Antibody variants against a sensor histidine kinase

The binder covers a face of beta strands and their flanking loops on a sensor histidine kinase from Actinomycetes. This surface mixes small and hydrophobic side chains with charges of both signs.

Target sequence: MADSGLDVTLTGEVPRDAGPAVQRAAYRTVQEALTNVRKHAPGSTVEVAFRRCGSAVEVTVANTVGLHPALGLPSARHGLIGLRERAEQLGGALSHGPTPDGGYLLHVRLPLHRAVHGP

Starting antibody Fv: VH: QVQLQQSGPRLVRPSQTLSLTCAISGDSKRYYLIYDSWIRQSPSRGLEWLGRTLVSPEPVNDYAVSVKSRITVNPDTSRNQFTLQLNSVTPEDTALYYCARELFIFKGFEIEQEDYWGQGTLVTVSS VL: QSALTQPASVSGSPGQSITISCTGTSSDIGRGDNVNWYQQHPDKAPKVLLYEVSKRPSGVSSRFSGSKSGNTASLTISGLQAEDQADYHCSSYATDIEFVFGGGTKLTVL

This is the structural model for those sequences.
């Protein structure tokens, strides 16, 4: 819940047919993003979305506070390195940057069923 | 209001590279995700999605399997444009090519979608 | 190639209701709710009519409605009007992130 001084809106859910590692990565992405916003911009507005796109889920976290784009701070960007590596291990991708309305956006796409049979 | 204007050649010879440009104007600053796409249309295959690039927050490209080895979609945010490059064309690439922008915004517990399409460019591939 | 099957044509008289079907597989339409419908008038680009099966963008008449059952999505146009004469295309995400269209349906208003 958003009892930590953040106004969080959540849309959608991680598909139940996603593999366990994918489900964990999706929720952890949100947890780490919210922790950074809570720490650096308490009272901020945050929008979180899960969206199924074919055989993938998109995870989107947007910080819309005008004074402090917490997800863009250097300390938050260090956490993004780990999130990017996790997403890439699962065959997905992570992107982030400022939004046109002056906020900041984190976007992660994860394949729902990652059957890795190679090295 | 968002508007897309296409430009590029209408005749391309086999084995060459087809290059098209889509210039975007209008107000799009209220959306969180922006995808820019190329779609083509022919009598024999109908509408055919070729690929897209995620422009906001940063580029991630997705391409149709049928053209993946030959296609590049490049954003040019400094000019508010994006381009299609399709290498090694054959007469089967003759089609009406469209660019499109898809905009996504959060509204409470829903995600709303809007899309805008260019006017189309008929490209003929022949010798 | 068209991964989604639509009837080639349908017709109706003004005021009637018509339904256009779009049939795929459990890997596309049957898998999720990423079904769109597009309206295309002659010499014009397609325009999104419905997205996520049944959602209408601002400015689209409530005469247009959508539904899905199993591997088949349906577009229903009620109160048919002359300006509804157009081509209608369905689309869906397929395997992975690939996006596929139906073959299109020409609607004739008699």
């Amino acid at each position: 819940m958003a009892d930590s001084g953040l106004d969080v809106t959540l849309t959608g859910e991680v598909p139940r047919d996603a593999g366990p590692a994918v489900q964990r990565a999706a929720y952890r992405t949100v947890q780490e993003a919210l922790t950074n916003v809570r720490k650096h911009a308490p009272g901020s507005t945050v929008e979180v979305a899960f969206r199924r796109c074919g055989s993938a889920v998109e995870v989107t976290v947007a910080n819309t506070v005008g004074l402090h784009p917490a997800l863009g701070l250097p300390s938050a960007r260090h956490g993004l390195i780990g999130l990017r590596e996790r997403a890439e291990q699962l065959g997905g991708a992570l992107s982030h940057g400022p939004t046109p309305d002056g906020g900041y956006l984190l976007h992660v796409r994860l394949p729902l069923h990652r059957a890795v049979h190679g090295p | 209001q968002v508007q897309l204007q296409q430009s590029g050649p209408r005749l391309v010879r086999p084995s060459q590279t087809l290059s098209l440009t889509c210039a975007i104007s209008g107000d799009s600053k209220r959306y969180y995700l922006i995808y820019d796409s190329w779609i083509r249309q022919s009598p024999s295959r109908g509408l055919e999605w070729l690929g897209r690039t995620l422009v906001s927050p940063e580029p991630v490209n997705d391409y149709a399997v049928s053209v993946k080895s030959r296609i590049t979609v490049n954003p040019d945010t400094s000019r508010n444009q994006f381009t299609l490059q399709l290498n090694s064309v054959t007469p089967e690439d003759t089609a009406l090519y469209y660019c499109a922008r898809e905009l996504f915004i959060f509204k409470g517990f829903e995600i709303e979608q809007e899309d805008y399409w260019g006017q189309g460019t008929l490209v003929t591939v022949s010798s | 190639q068209s991964a989604l099957t639509q009837p080639a044509s349908v017709s109706g008289s003004p005021g009637q209701s018509i339904t256009i079907s779009c049939t795929g597989t459990s890997s596309d339409i049957g898998r999720g709710d990423n079904v769109n419908w597009y309206q295309q008038h002659p010499d014009k680009a397609p325009k999104v009519l419905l997205y996520e099966v049944s959602k209408r963008p601002s400015g689209v008449s409530s005469r247009f409605s959508g539904s899905k059952s199993g591997n088949t999505a349906s577009l229903t146009i009620s109160g048919l009007q002359a300006e509804d004469q157009a081509d209608y295309h369905c689309s869906s995400y397929a395997t992975d992130i690939e996006f596929v269209f139906g073959g299109g349906t020409k609607l004739t208003v008699l």

Every structure and binding outcome here comes from computation, not experiment. Residues are numbered sequentially along each chain. Each trial mutates the template, meaning the best design so far.

Trial 1. What comes of heavy-chain K29G (CDR-H1) with light-chain R31D (CDR-L1) and I97T (CDR-L3)?

Result: The variant ranks about level, so the template stays. Light-chain D31 removes a positive charge near target R52 and makes a backbone hydrogen bond to it, while light-chain T97 rests against target R109. Heavy-chain K29 has only a glancing contact to lose. These seemingly useful changes bring no net gain.

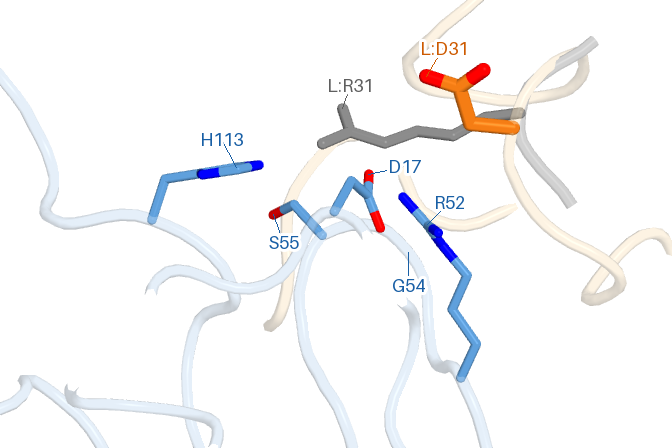
Light-chain R31D is shown near target R52, G54 and S55, with the old side chain gray, the new one orange and target residues blue. Dashes in these pictures mark polar contacts in a single prediction; some don't hold up in repeat predictions, and the text doesn't count them.

Trial 2. How does heavy-chain Y35H, in CDR-H1, fare?

Result: It ranks far lower and is dropped. The tyrosine hydrogen-bonds to target E58, which the shorter histidine may not reach. This remains an inference, since the variant cannot be placed reliably on the target.

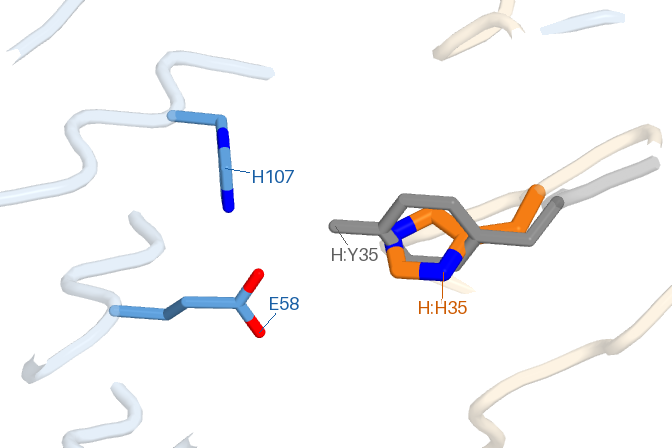
Heavy-chain Y35H is shown with target E58 and H107.

Trial 3. What happens with light-chain Y93R, D96H and I97F, all in CDR-L3?

Result: The trio ranks higher and becomes the template. Light-chain R93 keeps contact with target C53 and adds a salt bridge to target E58, which loses its bond to heavy-chain Y35. Light-chain F97 lies against target A56, R109 and P111, where isoleucine makes little contact, while light-chain H96 gives up a backbone bond to target S55. Charge pairing and fuller packing may both help, but neither is isolated.

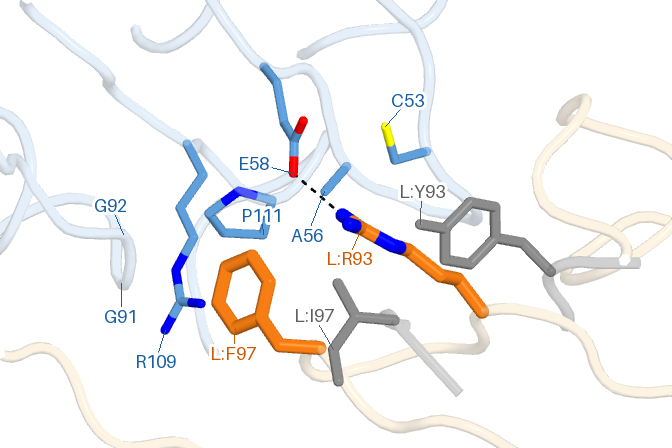
Light-chain I97F and Y93R appear with target C53, A56, E58, R109 and P111.

Trial 4. Where do heavy-chain R30Y and Y32K (CDR-H1) plus F106D (CDR-H3) place the design?

Result: Far lower, leaving the template unchanged. In the template, heavy-chain R30 grazes target P100, heavy-chain Y32 touches target T99 and P100 and hydrogen-bonds to D101, and heavy-chain F106 leans on target R51. Trading two rings for charges plausibly costs packing, though the variant has no dependable pose to inspect.

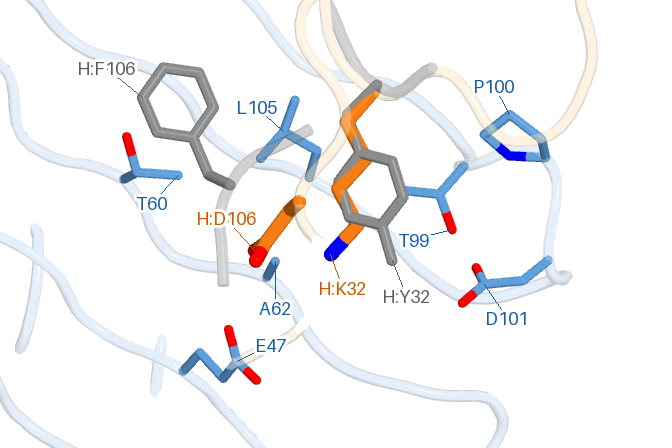
Heavy-chain Y32K and F106D are laid onto the template's pose, near target E47, T60, T99 and D101.

Trial 5. What does heavy-chain G108W do in CDR-H3?

Result: It ranks lower and is set aside. Glycine's backbone hydrogen bond to target E47 disappears, and the bulky tryptophan only brushes target T9, apparently offering little in return.

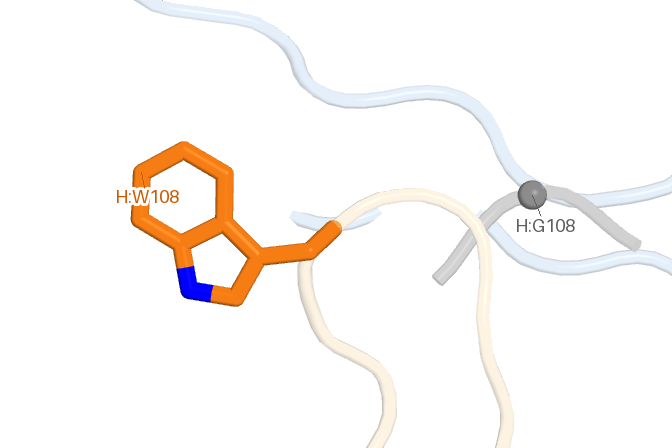
Heavy-chain G108W is shown with the old binder laid onto the new pose.

Trial 6. How does heavy-chain G108D compare with the template?

Result: Aspartate also ranks lower, so glycine stays. The bond to target E47 is again lost, and the new residue finds no lasting contact. Nearby acidic groups on the target may repel it.

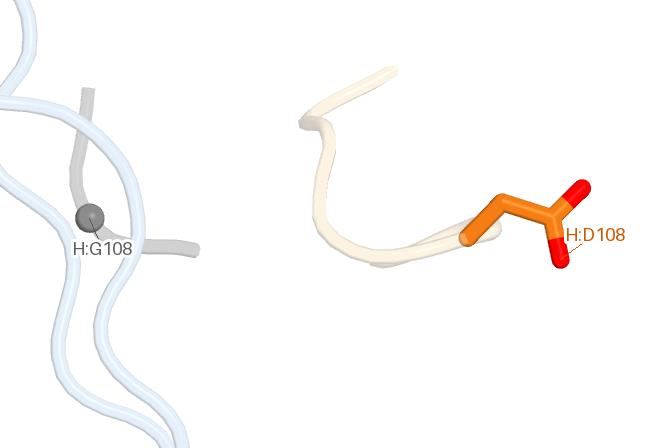
Heavy-chain G108D is shown with the old binder superimposed on the new pose.

Trial 7. What about heavy-chain G108R?

Result: Arginine ranks higher and joins the template. It too loses the backbone bond and merely skims target E47, so the contacts do not explain the gain. A flexible, positive side chain may suit the surroundings of target D7 and E47 better than an acid or a rigid ring.

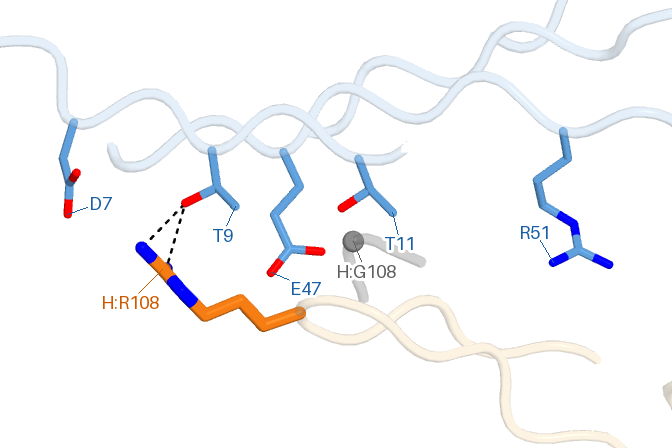
Heavy-chain G108R is drawn with target D7, T9, T11, E47 and R51.

Trial 8. What follows from heavy-chain Y32G in CDR-H1?

Result: The design ranks lower and is not kept. Removing the tyrosine sacrifices packing against target T99 and P100 and a hydrogen bond to D101, leaving faint contact with target L105. A new salt bridge between heavy-chain R108 and target D7 apparently fails to compensate.

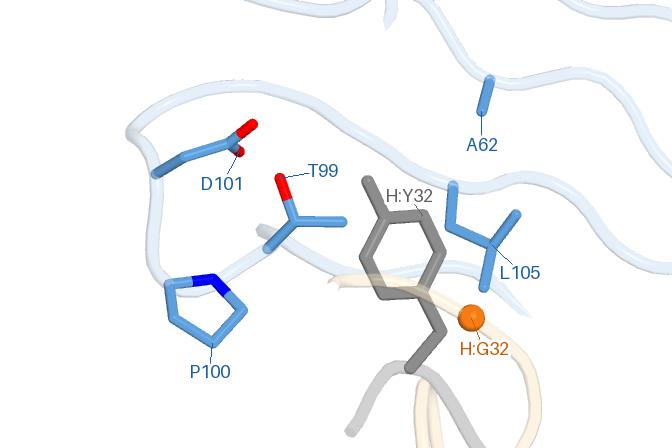
Heavy-chain Y32G is shown beside target T99, P100, D101 and L105.

Trial 9. How do heavy-chain E58S (CDR-H2) and F109G (CDR-H3) fare with light-chain F97I?

Result: Together they rank higher, and all are carried forward. Heavy-chain S58 gives up a salt bridge with target R84 but adds hydrogen bonds to target S95 and the H96 backbone. Heavy-chain G109 exchanges packing on target T9 for backbone bonds to T11 and E47. Light-chain I97 touches target P119 in place of A56, R109 and P111. Small residues may let the loops approach the strands more closely, but no single mutation can take the credit.

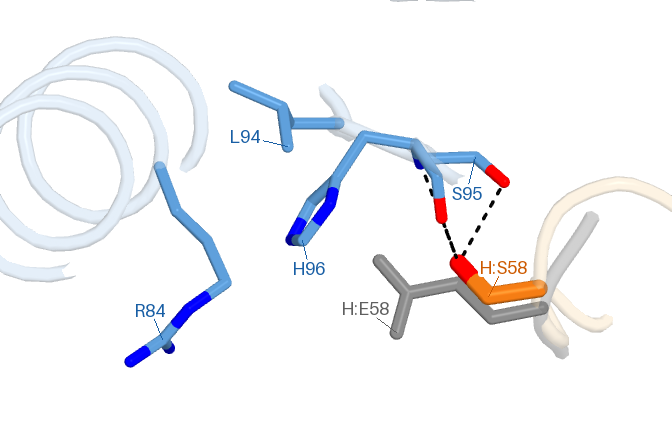
Heavy-chain E58S appears with target R84, L94, S95 and H96.

Trial 10. What is the effect of light-chain H96D in CDR-L3?

Result: The rank is essentially unchanged, and histidine stays. Aspartate preserves the backbone bond to target S55 and contact with P111, while losing target A56, R109 and P119. Those extra contacts seem to matter little.

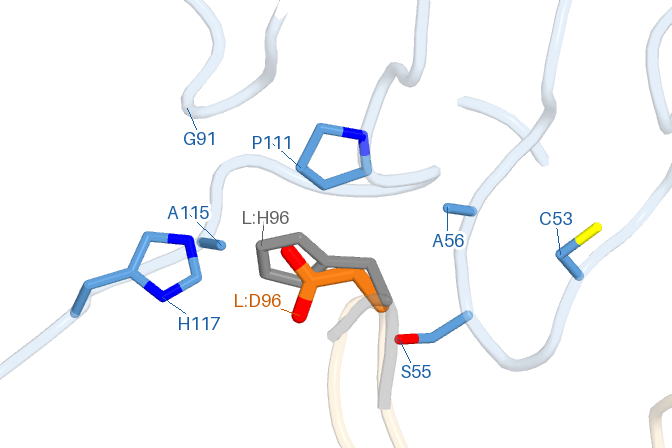
Light-chain H96D is drawn near target S55, A56 and P111.

Trial 11. How does heavy-chain Y32G fare on the current template?

Result: It ranks higher and is adopted. The tyrosine's packing and its bond to target D101 vanish as before, but now heavy-chain Y31 settles against target P100 and D101, and heavy-chain F106 gains contact with target E47. The neighbouring ring may be standing in, which would explain the contrast with trial 8.

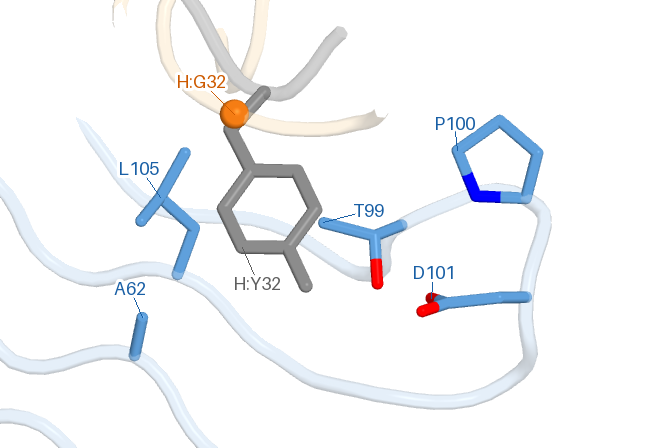
Heavy-chain Y32G is shown with target A62, T99, P100, D101 and L105.

Trial 12. Where does light-chain V53D (CDR-L2) with R93Y and I97T (CDR-L3) rank?

Result: Lower, so the template holds. Light-chain position 53 has no stable target contact either way, and 97 still just grazes target R109. Light-chain Y93 retains packing on target C53 and G54 and removes a positive charge near R109. These contacts explain little, although light-chain N34 losing its hold on target C53 and G54 may contribute.

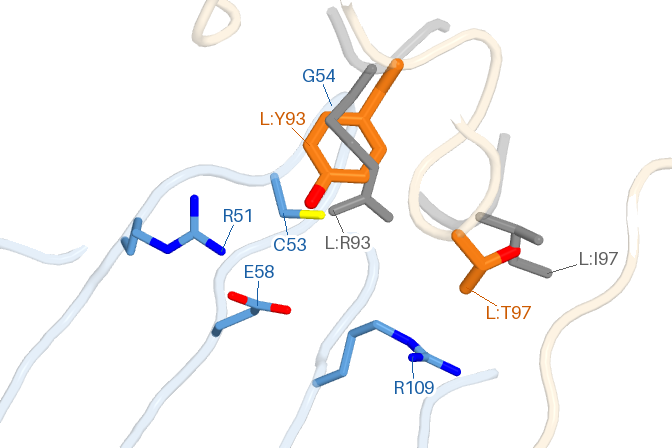
Light-chain R93Y and I97T appear with target C53, G54, E58 and R109.

Trial 13. What happens when heavy-chain Y35H and I111P (CDR-H3) accompany light-chain R31Y?

Result: This combination ranks lower and is discarded. Heavy-chain H35 loses tyrosine's slight contact with target E58 and H107, and heavy-chain P111 loses isoleucine's packing against target R51. Light-chain Y31 stays against target R52, removing a like charge and adding a backbone bond. The heavy-chain losses probably outweigh this, and proline may also constrain the loop.

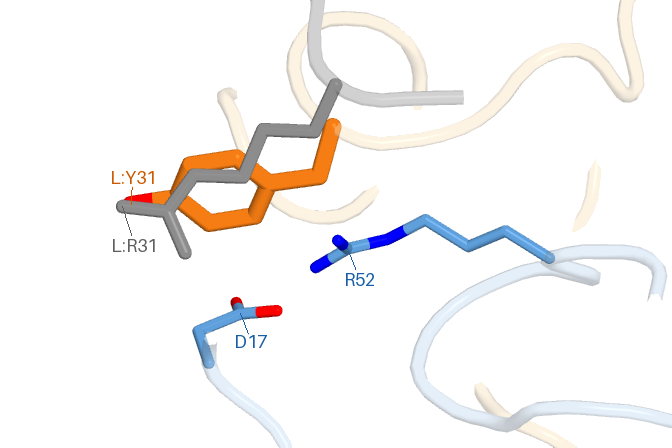
Light-chain R31Y is shown with target D17 and R52.

Trial 14. How do heavy-chain V60I (CDR-H2) and F106L fare alongside light-chain H96D?

Result: They rank about even with the template, which is retained. Heavy-chain I60 reaches target S95 as well as A93. Heavy-chain L106 covers target E47, A49 and T60 as phenylalanine does, and adds A62. Light-chain D96 loses target P111 but forms a salt bridge with R114. The hydrophobic swaps appear tolerated, yet added contacts need not raise the rank.

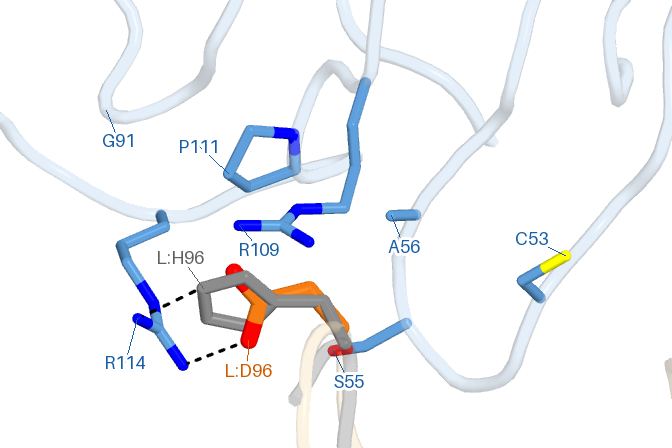
Light-chain H96D is drawn with target S55, A56, P111 and R114.

The best design overall comes from trial 11 and ranks far higher than the start, with a confidently predicted interface. It carries heavy-chain Y32G, E58S, G108R and F109G, and light-chain Y93R and D96H.

Final sequences: VH: QVQLQQSGPRLVRPSQTLSLTCAISGDSKRYGLIYDSWIRQSPSRGLEWLGRTLVSPSPVNDYAVSVKSRITVNPDTSRNQFTLQLNSVTPEDTALYYCARELFIFKRGEIEQEDYWGQGTLVTVSS VL: QSALTQPASVSGSPGQSITISCTGTSSDIGRGDNVNWYQQHPDKAPKVLLYEVSKRPSGVSSRFSGSKSGNTASLTISGLQAEDQADYHCSSRATHIEFVFGGGTKLTVL

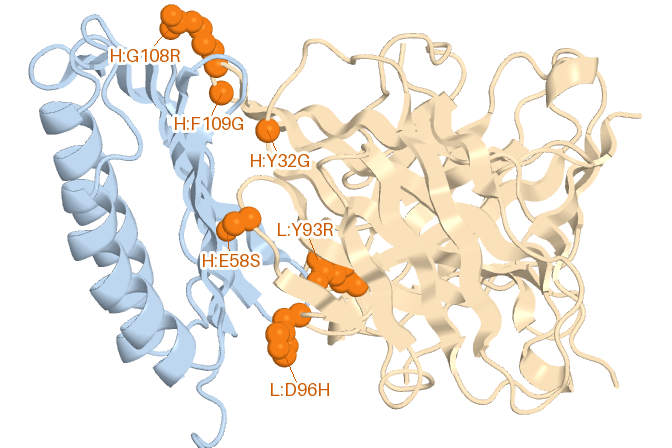
The whole final complex shows the target in pale blue and the binder in pale orange, with side chains that differ from the start as orange spheres.

The predictions favor hydrophobic coverage of this target's strands: heavy-chain L33 and P57 around target L105, heavy-chain F106 over target E47, A49 and T60, and heavy-chain I111 against target R51. They favor arginine at heavy-chain 108, near target D7 and E47, and, as a group, small hydrogen-bonding residues at heavy-chain 58 and 109. Target P100 and D101 appear to want a tyrosine, with glycine at heavy-chain 32 favored where its neighbour Y31 supplies one. Light-chain N34, R93 and H96 hold target R52 through A56 by packing and hydrogen bonds, and aspartate also serves at light-chain 96. Acidic heavy-chain D62 and light-chain E52 pair with target R109 and R51, respectively.

The predictions disfavor tryptophan or aspartate at heavy-chain 108 and histidine at heavy-chain 35. On evidence from combinations only, they also disfavor charges at heavy-chain 32 and 106, proline at heavy-chain 111, and tyrosine at light-chain 93.